Designing a nanobody against an EssD-like domain protein

The target is a type VII secretion system EssD-like domain-containing protein from Bacillaceae.

Target sequence: MEVQKKTINELKQEFSLKSVGARETGKDLVGKVESGKQAKPEHIIKGEYRLKPNIKYNSNGYDYSTDGLGRINSAKGKLQLGEGNRNTTHQIKTGGEDRKQGDHGGHLIAHIFGGSGLVDNMVPMNGKLVNQGYYRQLEISWKTAIEAGQEVIVNVTPKYKGDSLRPTEFVVKYTIDGKEIRKRLDNP

Starting nanobody, numbered sequentially along the chain: QVQLQESGGGLVQAGDSLRLSCAASGRTRRIEVMGWFRQAPGKEREFVAASFWKPFLADSVKGRFTISRNNAKNTVYLQMNSLKPEDTAVYYCVAMVVTIYDDPNNSDTRNYWGQGTQVTVSS

All structures and effects on binding described here come from computed models of the complex, not from measurements.

What happens when the binder takes R29S in CDR1 and S107T in CDR3? Predicted affinity increases, and this mutant becomes the baseline. Position 29 has no lasting target contact either way, while 107 keeps its backbone hydrogen bonds to the target strand at R182 and R184. Threonine favors an extended backbone and may steady that pairing, but neither swap can be credited alone.

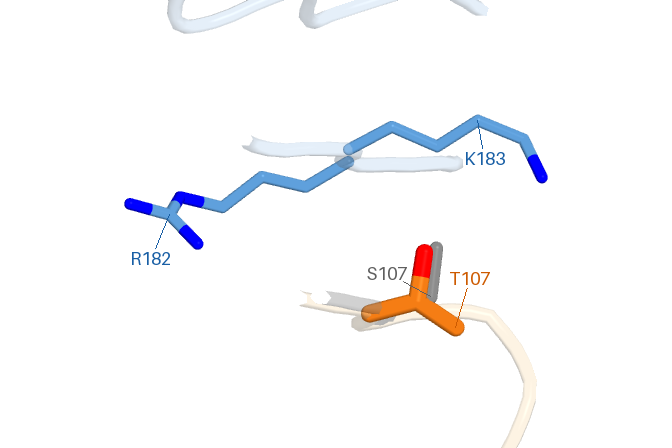
S107T beside target R182 and K183, with the old side chain overlaid in gray, the new one in orange and target residues in blue. Here and below, any dashes link polar atoms that lie close in one sampled model; a bond that most other predictions lack is treated as absent in the text.

How does the binder fare with F56E in CDR2 and N111K in CDR3? It is expected to be a much weaker binder. In the baseline, F56 rests against target K128, Q132 and G133, and N111 meets target D186 and P188. The mutant cannot be placed reliably, so its contacts cannot show which swap matters.

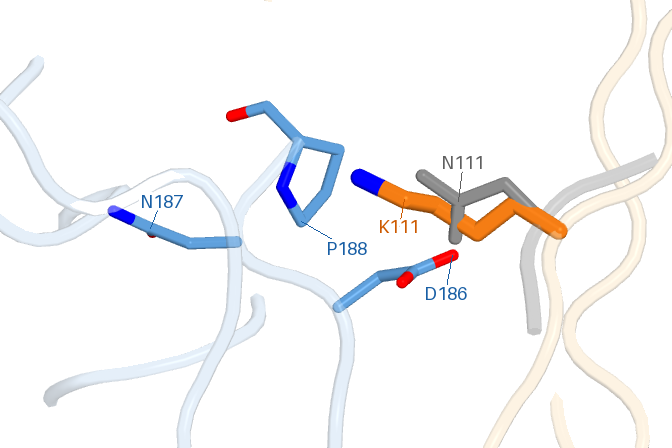
N111K overlaid on the baseline pose, near target D186, N187 and P188.

What does N106D do in CDR3? It brings a large predicted loss. The asparagine hydrogen-bonds to target R182, but the aspartate, despite its complementary charge, finds no stable partner. The binder shifts, bringing its T99 and I100 against target K183 while giving up contacts with target Q101, G133 and K128.

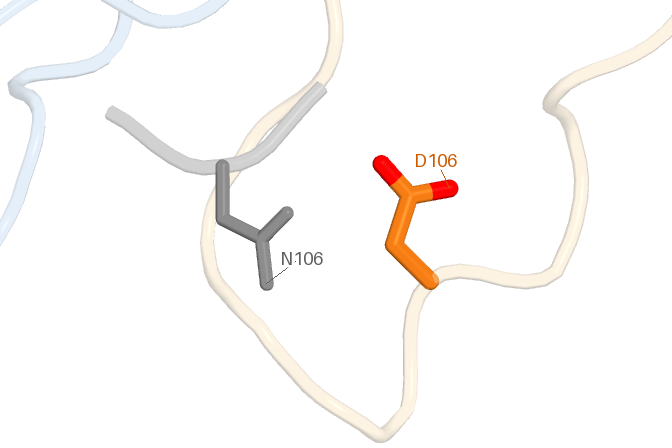
N106D with the old binder overlaid on the new pose and no target residue close enough to draw.

What follows from pairing N105D and R110Q in CDR3? Predicted affinity decreases sharply. Binder N105 lies against target I181 and pairs with the backbone of target R182, while binder R110 sits near the like charge of target R184. Removing that repulsion might seem helpful, but the pair yields no dependable binding geometry, leaving the cause open.

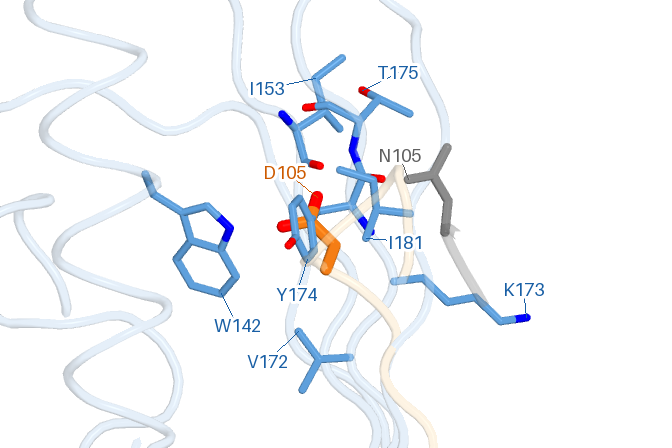
N105D overlaid on the baseline pose, with target residues including I181, Y174 and T175.

How do L57Y in CDR2 and M96L in CDR3 affect the binder? The modelled interface deteriorates greatly. Either residue at 57 only grazes target K128. Methionine at 96 touches target Y134 and P188, whereas leucine keeps only Y134. The shorter, branched side chain may lack the reach, although the tyrosine could also contribute.

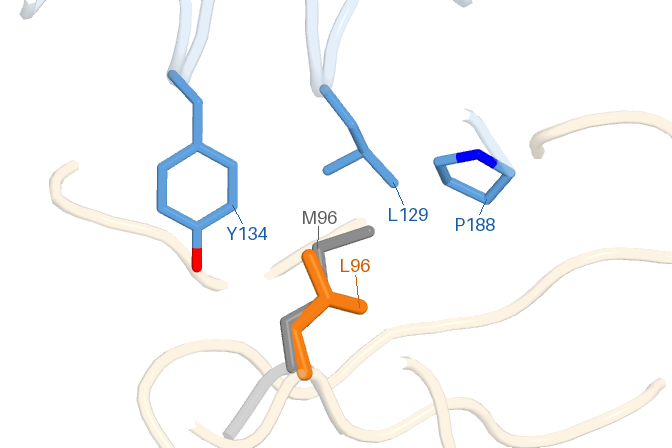
M96L among target L129, Y134 and P188.

What comes of N111A in CDR3? The result is a predicted gain, and the swap joins the baseline. Alanine gives up the asparagine's packing against target D186 and P188 but keeps the backbone hydrogen bond to D186. This suggests that the backbone does the useful work here, though the contacts do not explain the gain itself.

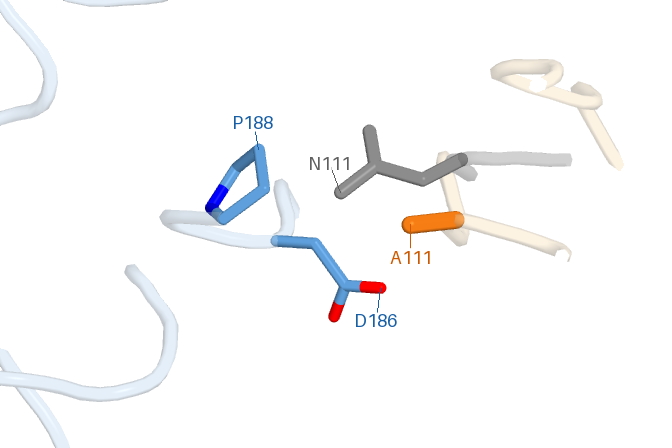
N111A beside target D186 and P188.

What if N106D is now combined with T109I in CDR3? Predicted affinity decreases. This time the aspartate forms a salt bridge with target R182, replacing the asparagine's hydrogen bond and packing. Isoleucine keeps the contacts with target Y134 and L185 and the backbone pairing, but lacks threonine's additional hydrogen bond to target R184. Either swap may be responsible, and a new salt bridge evidently does not guarantee a gain.

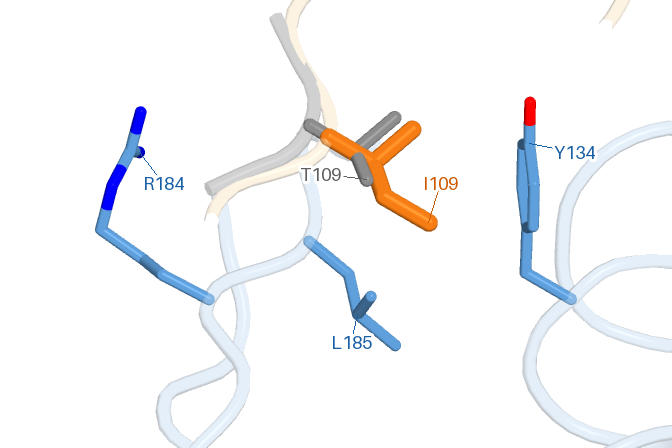
T109I next to target Y134, R184 and L185.

How does W53Y in CDR2 compare with the baseline? Predicted affinity is essentially unchanged, and tryptophan stays. Tyrosine also leans on target Q137 and adds a hydrogen bond to the backbone of target Q132. That may offset the contacts lost between binder F56 and target G133, and between binder R110 and target R184.

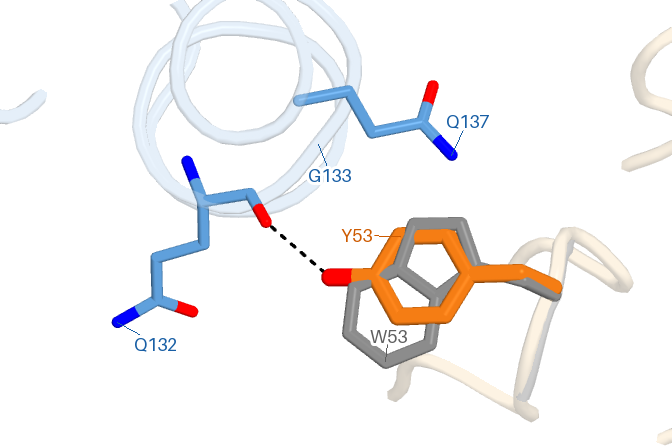
W53Y near target Q132, G133 and Q137, with the old binder overlaid on the new pose.

And what about W53S at the same position? Here there is a large predicted loss. Serine no longer reaches target Q137, and other contacts go too, including the salt bridge from binder D59 to target K128. Taken with the tyrosine result, this suggests that an aromatic ring at 53 helps seat CDR2 against the target's helical surface.

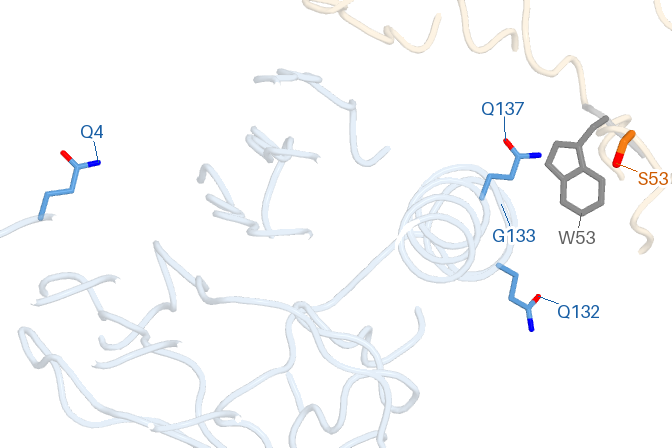
W53S with target Q4, Q132, G133 and Q137.

What is the effect of F56D in CDR2? The mutant is expected to be a weaker binder. Aspartate gains a salt bridge to target K128 but abandons target Q132 and G133. Elsewhere, binder A111 picks up target P188, while binder F37, E46 and F52 lose contacts. A charge pair apparently cannot replace the ring's broad coverage.

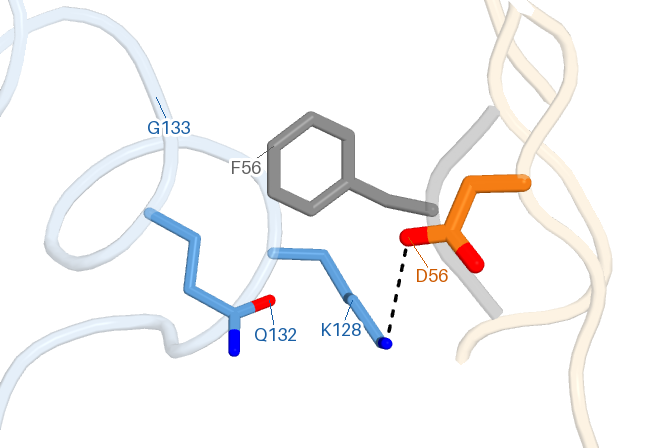
F56D beside target K128, Q132 and G133.

Where do M96R and T107S, both in CDR3, leave the design? Predicted affinity falls steeply, and no trustworthy arrangement of the complex emerges. T107S restores the starting serine, which makes the same backbone bonds in the starting design. M96R puts a charge where methionine nestles against target Y134 and P188, a plausible mismatch that this pair does not isolate.

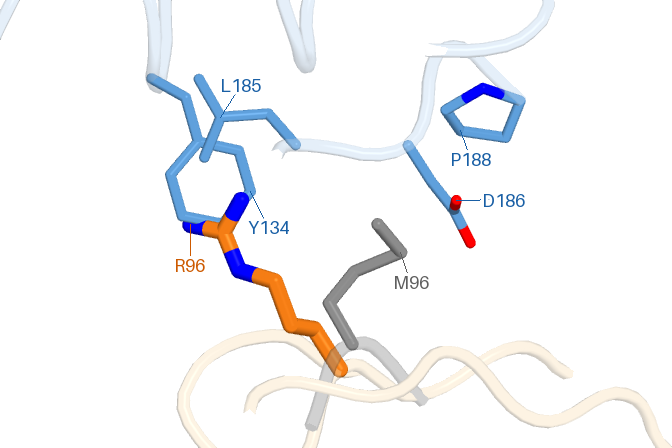
M96R overlaid on the baseline pose, near target Y134, L185, D186 and P188.

What does V33M change in CDR1? The modelled interface deteriorates. Valine touches both L129 and Y134 of the target, but methionine retains only L129, and binder F56 loses target G133. The compact valine probably fits this hydrophobic spot better than a long, flexible side chain.

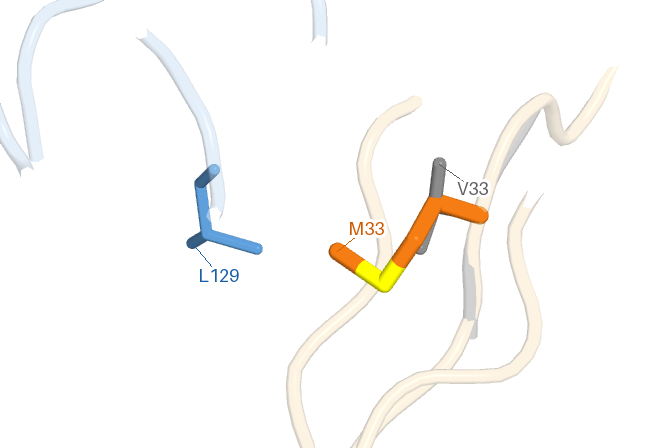
V33M near target L129, with the old binder overlaid on the new pose.

How does the design respond to N105S with R110K in CDR3? A much weaker binder is expected. Serine preserves the contact with target I181 and the backbone bond to target R182. Lysine leaves target R184 and lies against target D186. Arginine's packing against R184 may therefore be useful despite the like charges, though the serine's share is unknown.

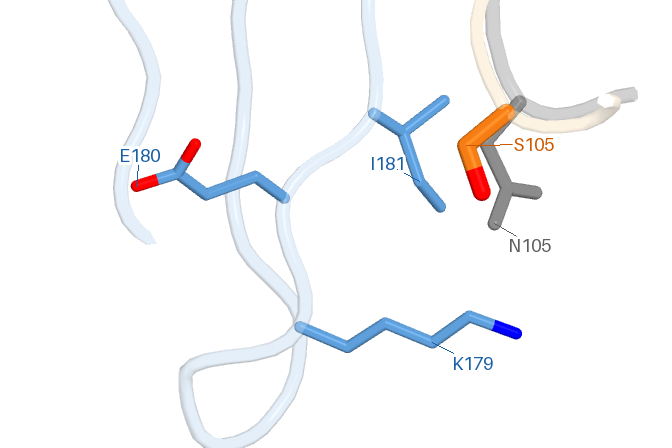
N105S alongside target K179, E180 and I181.

What results from T107Q and R110N in CDR3? The predicted loss is large. Glutamine keeps the backbone pairing, asparagine hydrogen-bonds to target R184, and binder D108 gains a salt bridge to target R182. Against that, arginine's packing on R184 disappears, as does the contact of binder F56 with target G133. Lost packing may outweigh the new polar bonds, or threonine's strand preference may be missed.

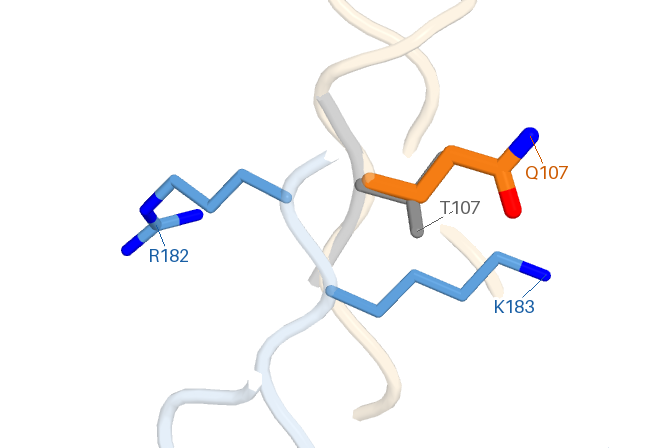
T107Q beside target R182 and K183.

How do the neighboring CDR2 swaps F56L and L57K turn out? Predicted affinity decreases. Position 57 still just brushes target K128. Leucine at 56 holds on to K128 but, like aspartate, misses target Q132 and G133. Hydrophobicity alone seems insufficient there, although placing a lysine near K128 may also cost something.

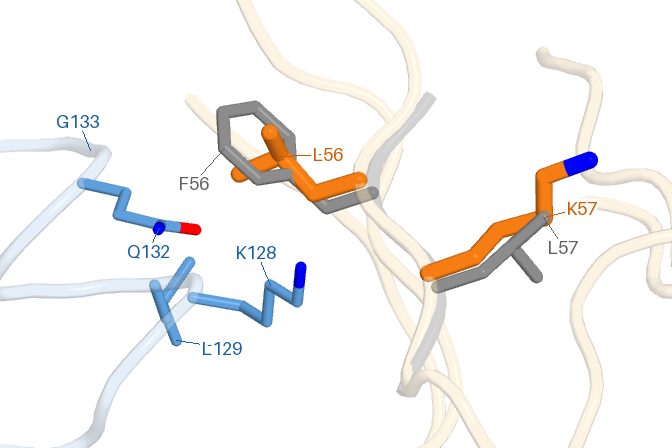
F56L and L57K with target K128, L129, Q132 and G133.

What happens with A58W in CDR2? The modelled interface deteriorates markedly. Alanine scarcely meets target K128, whereas tryptophan reaches target Q132. Meanwhile binder F56 loses target Q132 and G133, and binder W53 loses target Q137. The added bulk appears to displace the rings already on this surface.

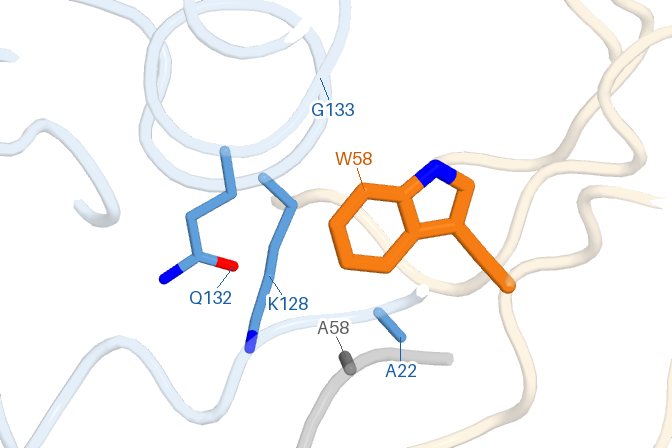
A58W near target A22, K128, Q132 and G133, with the old binder overlaid on the new pose.

What does D108L do in CDR3? Predicted affinity decreases greatly. Leucine still touches target R184 but cannot form aspartate's salt bridge. The binder moves, losing hydrogen bonds from its N106 to target R182 and from its T109 to target R184. The acidic side chain probably helps hold CDR3 in place along the strand.

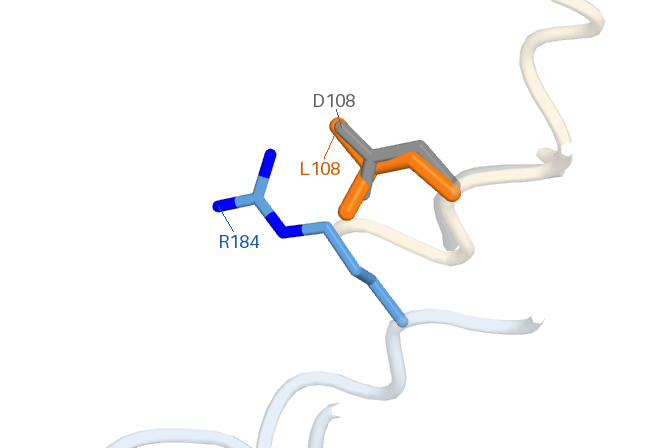
D108L beside target R184.

The best design overall carries R29S, S107T and N111A. It is expected to be a much stronger binder than the starting nanobody, and its interface is modelled with confidence.

Final sequence: QVQLQESGGGLVQAGDSLRLSCAASGRTSRIEVMGWFRQAPGKEREFVAASFWKPFLADSVKGRFTISRNNAKNTVYLQMNSLKPEDTAVYYCVAMVVTIYDDPNNTDTRAYWGQGTQVTVSS

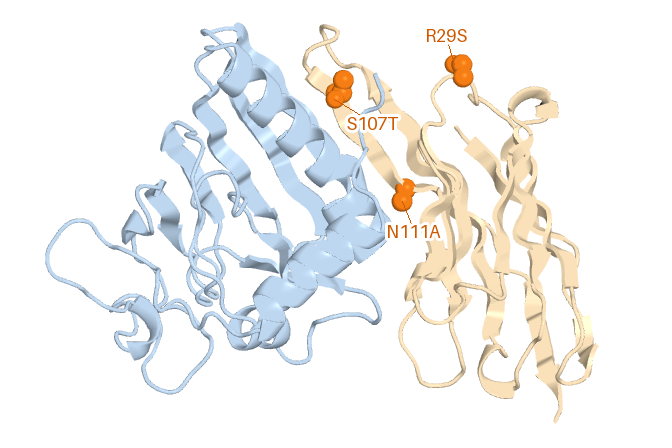
The final complex, with the target in pale blue, the binder in pale orange and the side chains of R29S, S107T and N111A as orange spheres.

Against this target, the predictions favor a CDR3 whose residues 105 to 111 run along the target strand from I181 to D186, held by backbone hydrogen bonds. On the binder, they prefer asparagine at 106, aspartate at 108 to pair with target R184, and a small alanine at 111. Threonines at 107 and 109, N105 and R110 also belong to the favored design, though these positions are only tested in paired swaps.

On the target's helical patch, the predictions favor close hydrophobic and aromatic packing from the binder: compact valine at 33, tryptophan or tyrosine at 53, phenylalanine at 56 and probably methionine at 96. Binder F37, F47 and F52 add packing, and binder D59 pairs with target K128, but these remain untested. The models argue against adding bulk at 33 or 58, removing the rings at 53 or 56, replacing the charge at 108 with a hydrophobic group, and introducing acids at 56 or 106 merely because a basic target residue lies nearby.